# Side-chain swaps in an antibody Fv against an S4 domain protein

The starting Fv covered the N-terminal segment of an RNA-binding S4 domain-containing protein from Eubacteriales, together with a neighbouring glycine-rich turn and its flanking strands. Structures and outcomes alike were computed, and none was measured.

Target: MKQQISIDTPFIRLCDLLKYSGAAETGGQAKLVIQSGEVLVNGEVCTMRGKKLYHGDVAAYGGAEYEVCAPSSGSPAPEDPDTAAQPNTPHAGT

Starting Fv: VH: QVQLVESGPGLVQPSQSLSITCTVSGFSLTRDAVHWVRQSPGKGLEWLGVIFVNGKTWYNAAFISRLSITKDNSKSQVFFKMNSLQPNDTAVYYCDRYSGLKYALDYWGQGTLVTVSA VL: DVLMTQSPLSLPVSLGDQASISCRSSQTLSSKNGNNYLEWYLQKPGQSPKLLIYKVSERHYGVPDRFSGSGSGTDFTLKISRVEAEDLGVYYCFQSFQNQATFGGGTKLEIK

Co-folded model of the target and the binder:
């Protein structure tokens, strides 16, 4: 079962994606499930909690899939800034 | 061997709540999600909702106001509750395992018939 | 919601015939990694539904190779190259894209 996760940056780290999507409640929980080998990235087991996921990349955990939706190359969509008041887009600044 | 068994009341009066217990074996609720599906002559198969390994739930939008799915991992049980039943809620109710490898409902319970009296 | 439309509703066949069942979604089911989240289930008389095909074209364990799934985007097909008596029943397509899942209305495969 797949959910698309919108971000306003070129990428998101795997641990942040799991927290942001609600697949994990805390960074500690995200770390545990990633390092135990329970998380797939594009169909392959990934134990790197800092793995960068770009537009179209898919993380899978616990019967759900989370597809990263980033802005297209060249520019973010010129959507109304006021409608961006639902800020579910984390920054991958670390 | 993977198995799911639904246990429900059989007969429910109009406006009452339905409670079904799904008991699972051969897999862990900490590793695989469980979906709920019902089947009626008028509507065929309807997906009702899912509970994921972390306890997060997604519900069919048509049922979200009256549906609650919970679980107890240590008892290997998933609990389905639906409020305000009417005669058109008469159906066979299934719990299903969602495979993390196939992304599909690869094991189904035998189902439990729930009849809402007219 | 994603609507799933199956056709035909009833498919009468003779044993040994090829059968073809269509499923159309109201939205694309494609992801950028090439996955389409579409499955096929068979319900034989008096039984629970059983998984046949997942990810559009992958056969579940024990499913004969006379079953094949194909399609992408919004249009999907299940084919049976030579229908056998054990293949009779109701076929359902199913999608689980975008946190809402829906079944098609079903196609009854029956002897003519």
């Amino acid at each position: 079962m797949k959910q698309q996760i919108s971000i306003d940056t070129p990428f998101i780290r795997l641990c942040d994606l799991l927290k942001y999507s609600g697949a994990a409640e805390t960074g500690g929980q995200a770390k545990l499930v990633i390092q135990s080998g329970e998380v797939l990235v594009n169909g392959e087991v990934c134990t790197m909690r800092g793995k960068k996921l770009y537009h179209g990349d898919v993380a899978a955990y616990g019967g759900a899939e989370y597809e990263v939706c980033a802005p297209s190359s060249g520019s973010p969509a010129p959507e109304d800034p006021d409608t961006a008041a639902q800020p579910n887009t984390p920054h991958a600044g670390t | 061997q993977v198995q799911l068994v639904e246990s429900g009341p059989g007969l429910v009066q109009p406006s009452q709540s339905l409670s079904i217990t799904c008991t699972v074996s051969g897999f862990s609720l900490t590793r695989d999600a469980v979906h709920w599906v019902r089947q009626s002559p008028g509507k065929g198969l309807e997906w009702l909702g899912v509970i994921f390994v972390n306890g997060k739930t997604w519900y069919n939008a048509a049922f979200i106001s009256r549906l609650s799915i919970t679980k107890d991992n240590s008892k290997s049980q998933v609990f389905f509750k639906m409020n305000s039943l009417q005669p058109n809620d008469t159906a066979v109710y299934y719990c299903d395992r969602y495979s993390g490898l196939k992304y599909a409902l690869d094991y189904w319970g035998q189902g439990t018939l729930v009849t809402v009296s007219a | 919601d994603v609507l799933m439309t199956q056709s035909p509703l009833s498919l009468p066949v003779s044993l040994g015939d090829q059968a073809s069942i269509s499923c159309r979604s109201s939205q694309t089911l494609s992801s950028k990694n090439g996955n389409n989240y579409l499955e096929w289930y068979l319900q034989k008389p008096g039984q629970s539904p059983k998984l046949l095909i997942y990810k559009v074209s992958e056969r579940h364990y024990g499913v004969p190779d006379r079953f094949s799934g194909s399609g992408s985007g919004t249009d999907f097909t299940l084919k049976i190259s030579r229908v056998e008596a054990e293949d009779l029943g109701v076929y359902y397509c199913f999608q689980s894209f975008q946190n809402q899942a829906t079944f098609g209305g079903g196609t009854k495969l029956e002897i003519k």

H: and L: mark the binder's heavy and light chains, each numbered sequentially; unprefixed residues belong to the target. Each variant was compared with the parent sequence, meaning the best design up to that point.

## H:Val53 to Ile, H:Asn54 to Lys, L:Ala101 to Glu

In CDR-H2, H:Val53 rested against Gly62 and H:Asn54 hydrogen-bonded to the Ala23 backbone; L:Ala101 grazed Met1. The variant was expected to be a much weaker binder. It could not be placed reliably, perhaps because lysine overreached the short backbone bond.

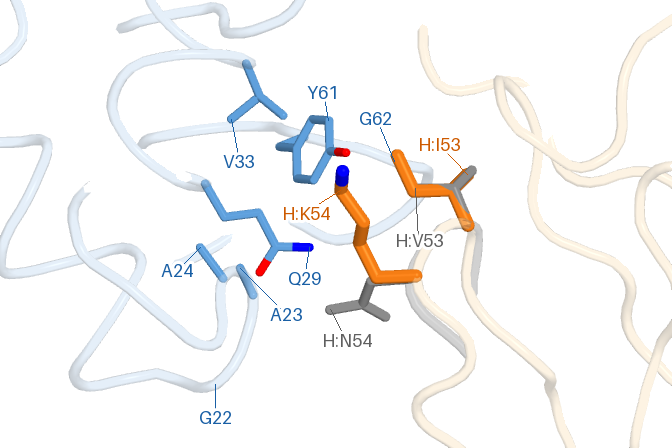
H:Val53 to Ile and H:Asn54 to Lys near Ala23 and Gly62 on the parent pose (old side chains gray, new orange, target blue). Only one of the repeated predictions is pictured each time, with dashes for its possible hydrogen bonds; the text goes by what most predictions agree on, which may be fewer bonds.

## H:Tyr98 to Arg, L:Tyr37 to Trp, L:Phe97 to Ile

H:Tyr98 in CDR-H3 touched Gly63 and bonded to the Met1 backbone. Both light-chain residues lay against Lys2, with L:Tyr37 also bonding to Glu65. A far weaker binder was expected. No dependable pose emerged, possibly because the aromatic surface around the N-terminus had been reshaped.

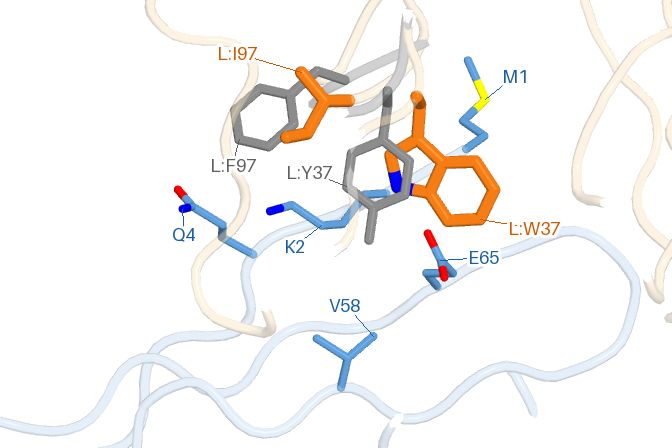
L:Tyr37 to Trp and L:Phe97 to Ile near Lys2 and Glu65 on the parent pose.

## H:Asn54 to Asp, L:Asn33 to Tyr, L:Ser96 to Gly

H:Asn54 bonded to Ala23, L:Asn33 brushed Asn42 and Val58, and L:Ser96 in CDR-L3 paired its backbone with Lys2. Together the swaps were expected to give a much weaker binder, with uncertain placement. Aspartate lacks asparagine's hydrogen-bond donor, and glycine may have loosened the loop.

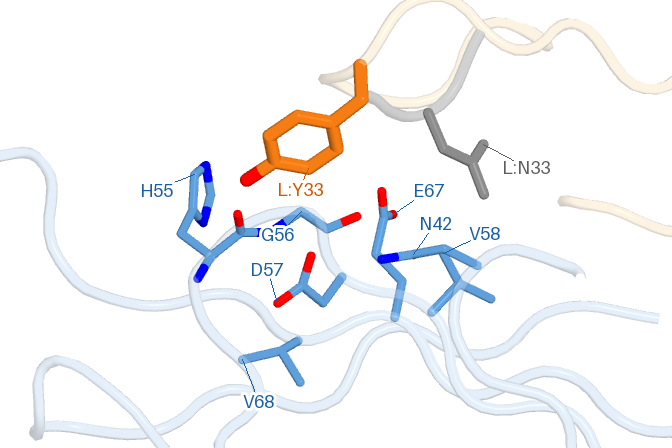
L:Asn33 to Tyr near Asn42 and Val58 on the parent pose.

## H:Tyr103 to Asp, L:Ser30 to Thr, L:Asn99 to Leu

H:Tyr103 covered Ala60 and Glu65, L:Ser30 made no lasting contact, and L:Asn99 paired its backbone with Lys2. This variant was expected to be a far weaker binder. Its pose was unresolved, but replacing a ring with a carboxylate beside Glu65 plausibly traded packing for repulsion.

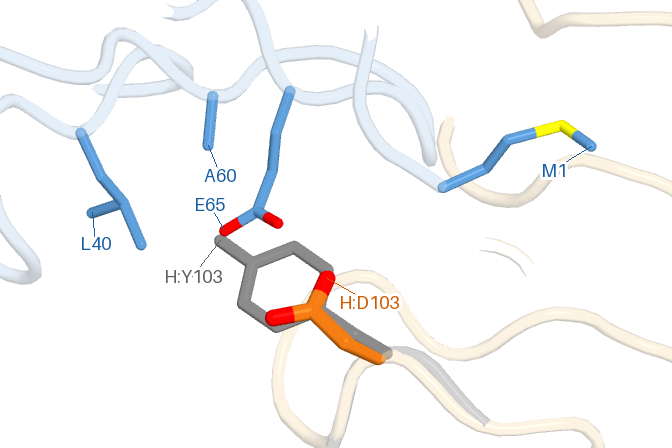
H:Tyr103 to Asp near Ala60 and Glu65 on the parent pose.

## H:Phe52 to Met, H:Lys56 to Tyr, L:Tyr37 to Glu

H:Phe52 lay over Gly63 and Ala64, H:Lys56 bonded to the Ser21 backbone, and L:Tyr37 bonded to Glu65. The expectation was a much weaker binder, without a credible pose. Glutamate may have repelled Glu65, while methionine offered the turn no flat face.

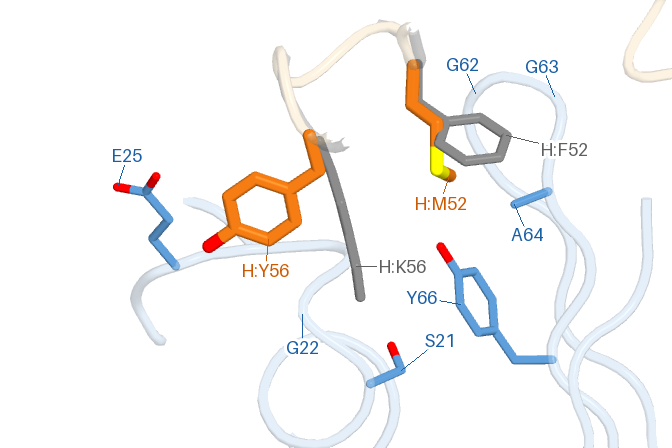
H:Phe52 to Met and H:Lys56 to Tyr near Ser21 and Gly63 on the parent pose.

## H:Tyr98 to Ile, H:Tyr103 to His

These CDR-H3 tyrosines together spanned Met1, Ala60, Gly63 and Glu65. The variant was expected to be a weaker binder. Its position was uncertain; smaller side chains probably covered this patch less fully.

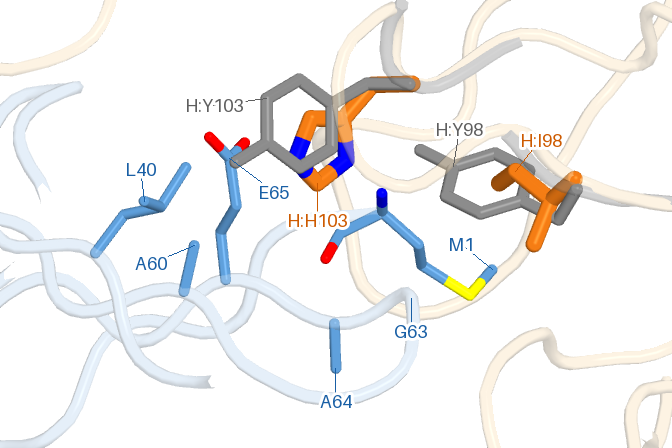
H:Tyr98 to Ile and H:Tyr103 to His near Ala60 and Gly63 on the parent pose.

## L:Ser31 to Asp

L:Ser31 in CDR-L1 skimmed Lys2 and Glu67. This single swap was expected to produce a weaker binder. No reliable pose was obtained, though repulsion from Glu67 was a plausible cause.

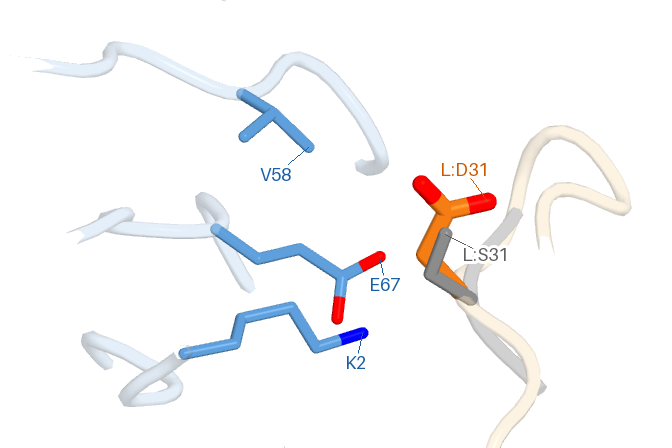
L:Ser31 to Asp near Lys2 and Glu67 on the parent pose.

## L:Lys32 to Gln, L:Ser96 to Tyr, L:Gln98 to His

L:Lys32 touched Gly56, L:Ser96 met Met1 and Lys2, and L:Gln98 touched Gln4. A much weaker binder was expected, with no trustworthy placement. Tyrosine may have crowded the N-terminus, and glutamine removed a positive charge near Glu67.

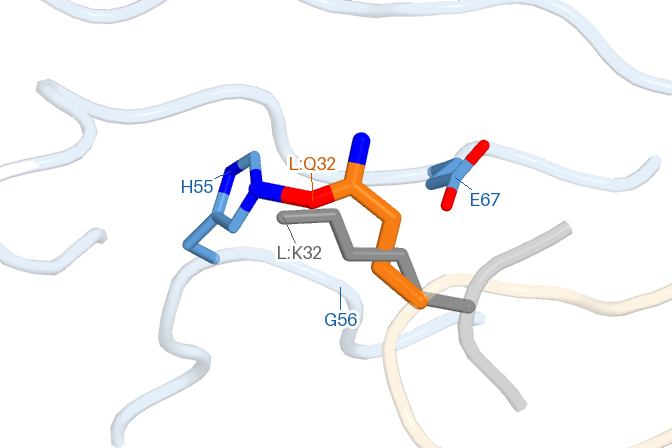
L:Lys32 to Gln near Gly56 and Glu67.

## H:Trp58 to Gln, L:Lys32 to Arg, L:Asn33 to Phe

H:Trp58 leaned on Met1 and Gln3; in CDR-L1, L:Lys32 touched Gly56 and L:Asn33 brushed Asn42 and Val58. The variant was expected to be a much stronger binder and became the parent sequence.

The pose shifted. L:Arg32 bonded to the Gly56 backbone and formed a salt bridge with Glu67, despite the like charge of nearby Lys2. L:Phe33 packed against Asn42 and Val58, while H:Gln58 retained Met1. H:Asn54 gained a bond to Gln3, although H:Lys56 and H:Tyr98 lost their bonds to the target backbone. Better anchoring of CDR-L1 probably helped, but no swap was isolated.

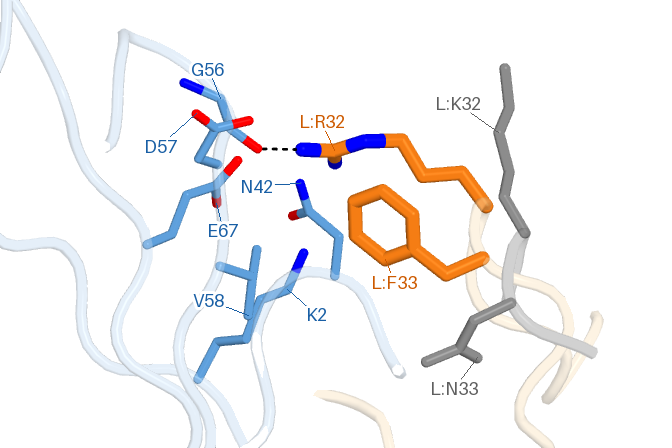
L:Lys32 to Arg and L:Asn33 to Phe near Val58 and Glu67, with the old binder on the new pose.

## H:Ser99 to Asn, L:Tyr37 to Lys, L:Gln100 to Pro

These residues only grazed Gly63, Glu65 and Met1, respectively. The variant was expected to be a comparable binder and was set aside. L:Lys37 formed a salt bridge with Glu65, but L:Ser96 lost a backbone bond to Met1, so gains and losses may have cancelled.

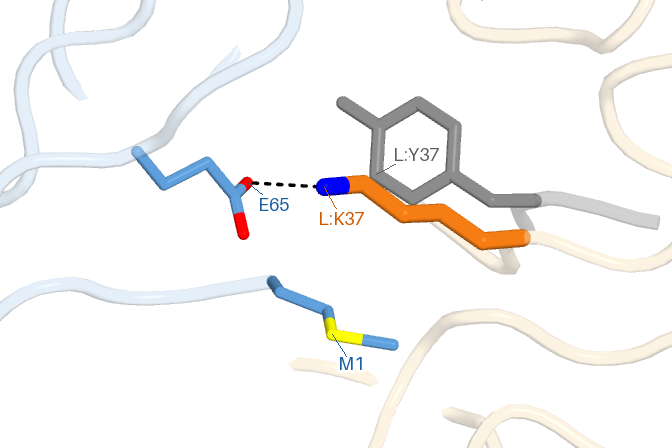
L:Tyr37 to Lys near Met1 and Glu65.

## H:Asn54 to Tyr, L:Arg32 to Trp, L:Phe33 to Leu

H:Asn54 bonded to Gln3 and the Ser21 backbone, L:Arg32 held Gly56 and Glu67, and L:Phe33 covered Asn42 and Val58. A far weaker binder was expected. The pose was indeterminate, perhaps because bulky rings had displaced polar anchors on both chains.

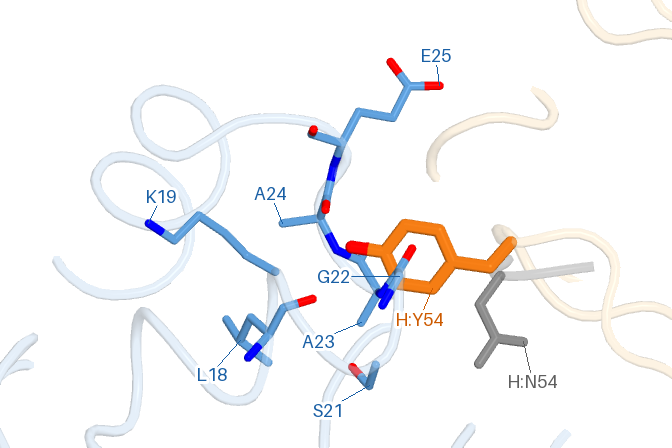
H:Asn54 to Tyr near Ser21 and Gly22 on the parent pose.

## H:Val53 to Arg, H:Tyr98 to Pro

H:Val53 sat against Ala23 and H:Tyr98 against Gly63. This pair was expected to make a much weaker binder, with no reliable placement. Arginine probably fitted the small nonpolar site poorly, and proline may have distorted CDR-H3.

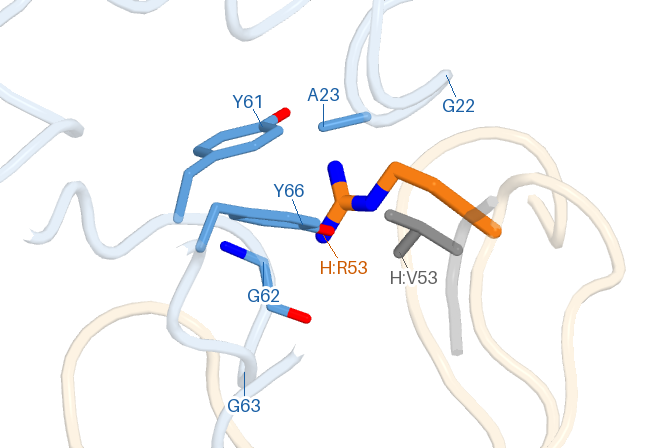
H:Val53 to Arg near Ala23 and Gly62 on the parent pose.

## H:Tyr103 to Trp, L:Tyr37 to Lys, L:Phe97 to Tyr

H:Tyr103 touched Gly63 and bonded to the Tyr61 backbone; L:Tyr37 grazed Glu65, and L:Phe97 grazed Met1. Expected to be a stronger binder, this variant became the parent sequence. H:Trp103 spread across Ala60, Tyr61, Gly63, Ala64 and Glu65, L:Lys37 paired with Glu65, and L:Tyr97 remained marginal. The broad indole likely suited this surface of small residues, although its contribution was not separated.

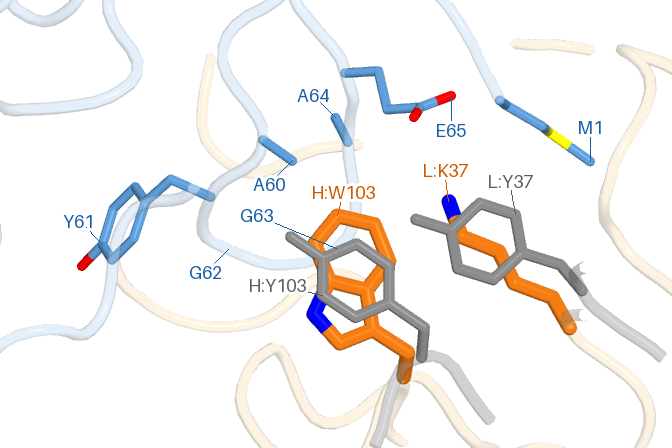
H:Tyr103 to Trp and L:Tyr37 to Lys near Ala60, Gly63 and Glu65.

## H:Val53 to Ser, H:Leu101 to Lys

H:Val53 rested on Ala23, and H:Leu101 in CDR-H3 on Glu38. The variant was expected to be a much weaker binder. H:Ser53 merely brushed Tyr66, and H:Lys101 made no steady contact despite its charge complementing Glu38. Lost packing was the likely cost.

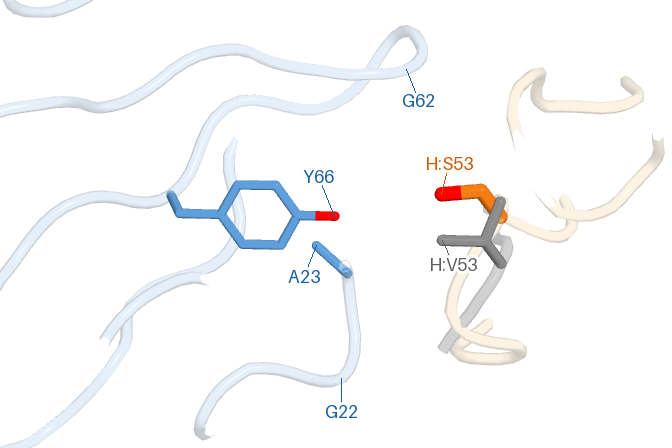
H:Val53 to Ser near Ala23 and Tyr66.

## L:Val56 to Ala

L:Val56 in CDR-L2 had no persistent target contact. The swap was expected to yield a stronger binder and was carried forward. Alanine made no contact either, but H:Thr30 bonded to Tyr61, H:Ala33 paired its backbone with Gly62, and H:Val50 reached Met1. The L:Lys37 salt bridge disappeared. The effect appeared indirect, and local contacts did not explain it.

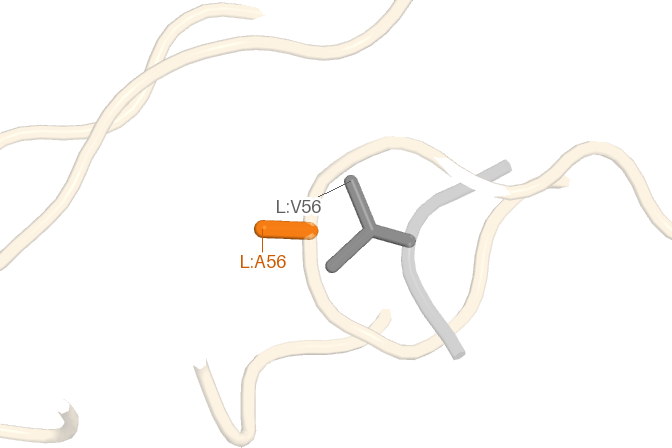
L:Val56 to Ala, with no target residue close enough to draw.

## H:Asp32 to Gln, H:Tyr98 to Leu, L:Tyr97 to Ser

H:Asp32 in CDR-H1 skimmed Gly62, H:Tyr98 lay on Gly63, and L:Tyr97 brushed Met1 and Glu65. A much weaker binder was expected. H:Leu98 still touched Gly63, but the other replacements lost contact, and the backbone bonds from H:Ala33 to Gly62 and L:Ser96 to Met1 vanished. The original residues may have supported those loops.

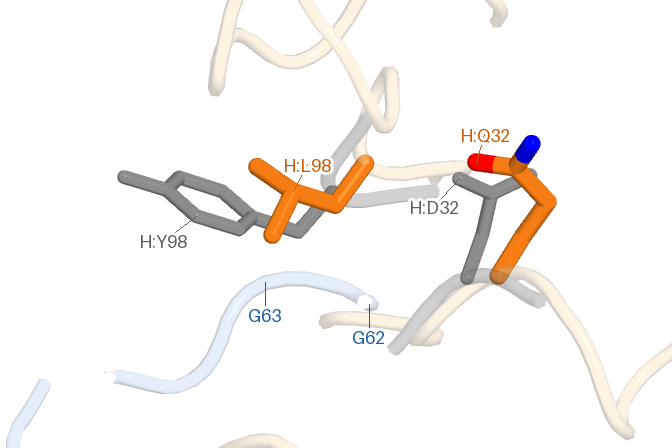
H:Asp32 to Gln and H:Tyr98 to Leu near Gly62 and Gly63.

## H:Trp103 to Tyr, L:Phe33 to Asn

H:Trp103 covered the turn from Ala60 to Glu65, and L:Phe33 covered Asn42, Gly43 and Val58. Reverting both was expected to give a far weaker binder. H:Tyr103 bonded to the Ala60 and Tyr61 backbones, L:Asn33 bonded to the Asn42 backbone, and the L:Lys37 salt bridge returned. These polar gains apparently could not replace the packing lost at Glu65, Gly43 and Val58.

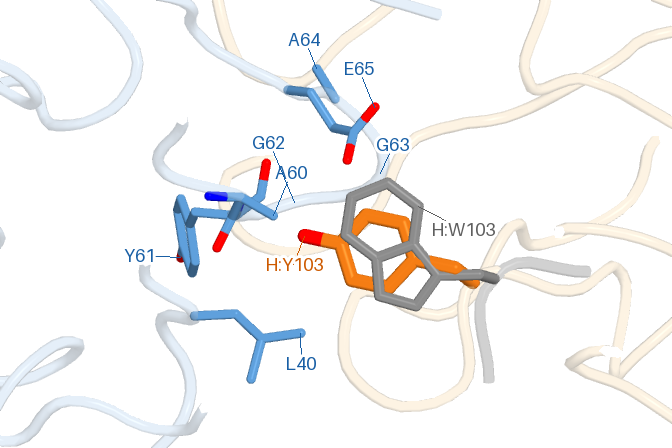
H:Trp103 to Tyr near Ala60, Tyr61 and Glu65.

## H:Tyr98 to Phe, L:Gln98 to His

H:Tyr98 lay on Gly63, while L:Gln98 grazed Met1. The variant was expected to be a stronger binder and was retained. H:Phe98 kept the Gly63 contact, shedding a hydroxyl that no longer bonded to the target. L:His98 packed against Asp82 and hydrogen-bonded to it. Either swap could have helped, though Asp82 lay in a proline-rich tail that may be flexible.

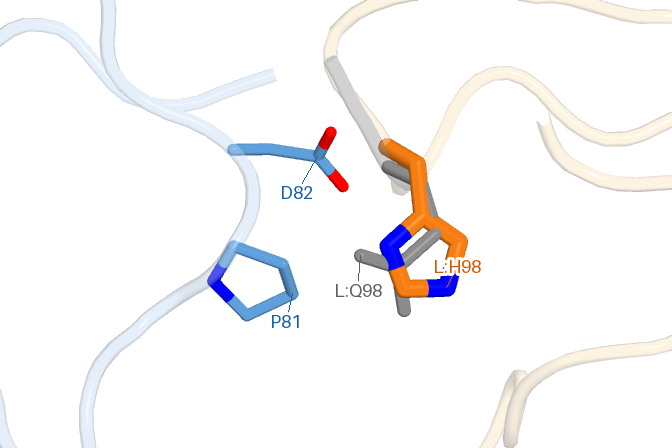
L:Gln98 to His near Pro81 and Asp82, with the old binder on the new pose.

## The resulting design

That last variant was the best overall. It had a confidently modelled interface and was expected to be a much stronger binder than the starting Fv. It carried H:Gln58, H:Phe98, H:Trp103, L:Arg32, L:Phe33, L:Lys37, L:Ala56, L:Tyr97 and L:His98.

Final Fv: VH: QVQLVESGPGLVQPSQSLSITCTVSGFSLTRDAVHWVRQSPGKGLEWLGVIFVNGKTQYNAAFISRLSITKDNSKSQVFFKMNSLQPNDTAVYYCDRFSGLKWALDYWGQGTLVTVSA VL: DVLMTQSPLSLPVSLGDQASISCRSSQTLSSRFGNNKLEWYLQKPGQSPKLLIYKASERHYGVPDRFSGSGSGTDFTLKISRVEAEDLGVYYCFQSYHNQATFGGGTKLEIK

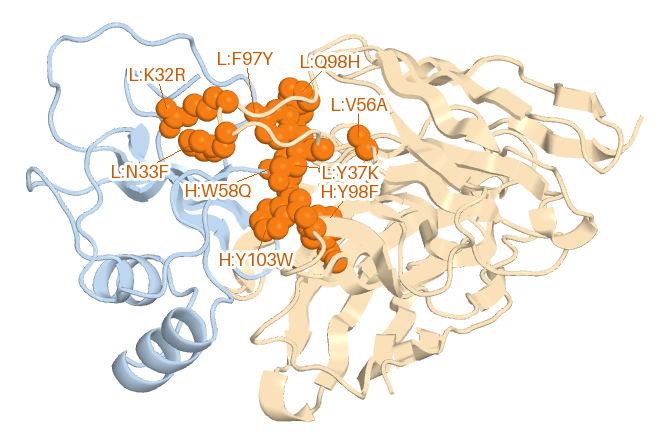
The final complex, with the target pale blue, the binder pale orange and changed side chains as orange spheres.

## What the predictions favored

The predictions favored aromatic faces over the turn from Ala60 to Glu65, supplied by H:Phe52, H:Phe98 and H:Trp103, with L:Phe33 covering Asn42 and Val58. Met1 was enclosed by heavy-chain side chains and held by CDR-L3 backbone bonds. Around these, the favored design used compact, nonpolar H:Val53 against Ala23, H:Leu101 against Glu38, and hydrogen bonds from H:Asn54 to Gln3 and Ser21, L:Arg32 to Gly56 and, more tentatively, L:His98 to Asp82. Trimming L:Val56 to Ala helped from outside the interface.

Disfavored variants placed acids near Glu65 or Glu67, removed rings at H:98 or H:103, or replaced H:Val53, H:Asn54 or L:Ser96, although most of this evidence came from combined swaps. Added salt bridges and hydrogen bonds did not reliably improve predicted binding, especially when packing was lost alongside them.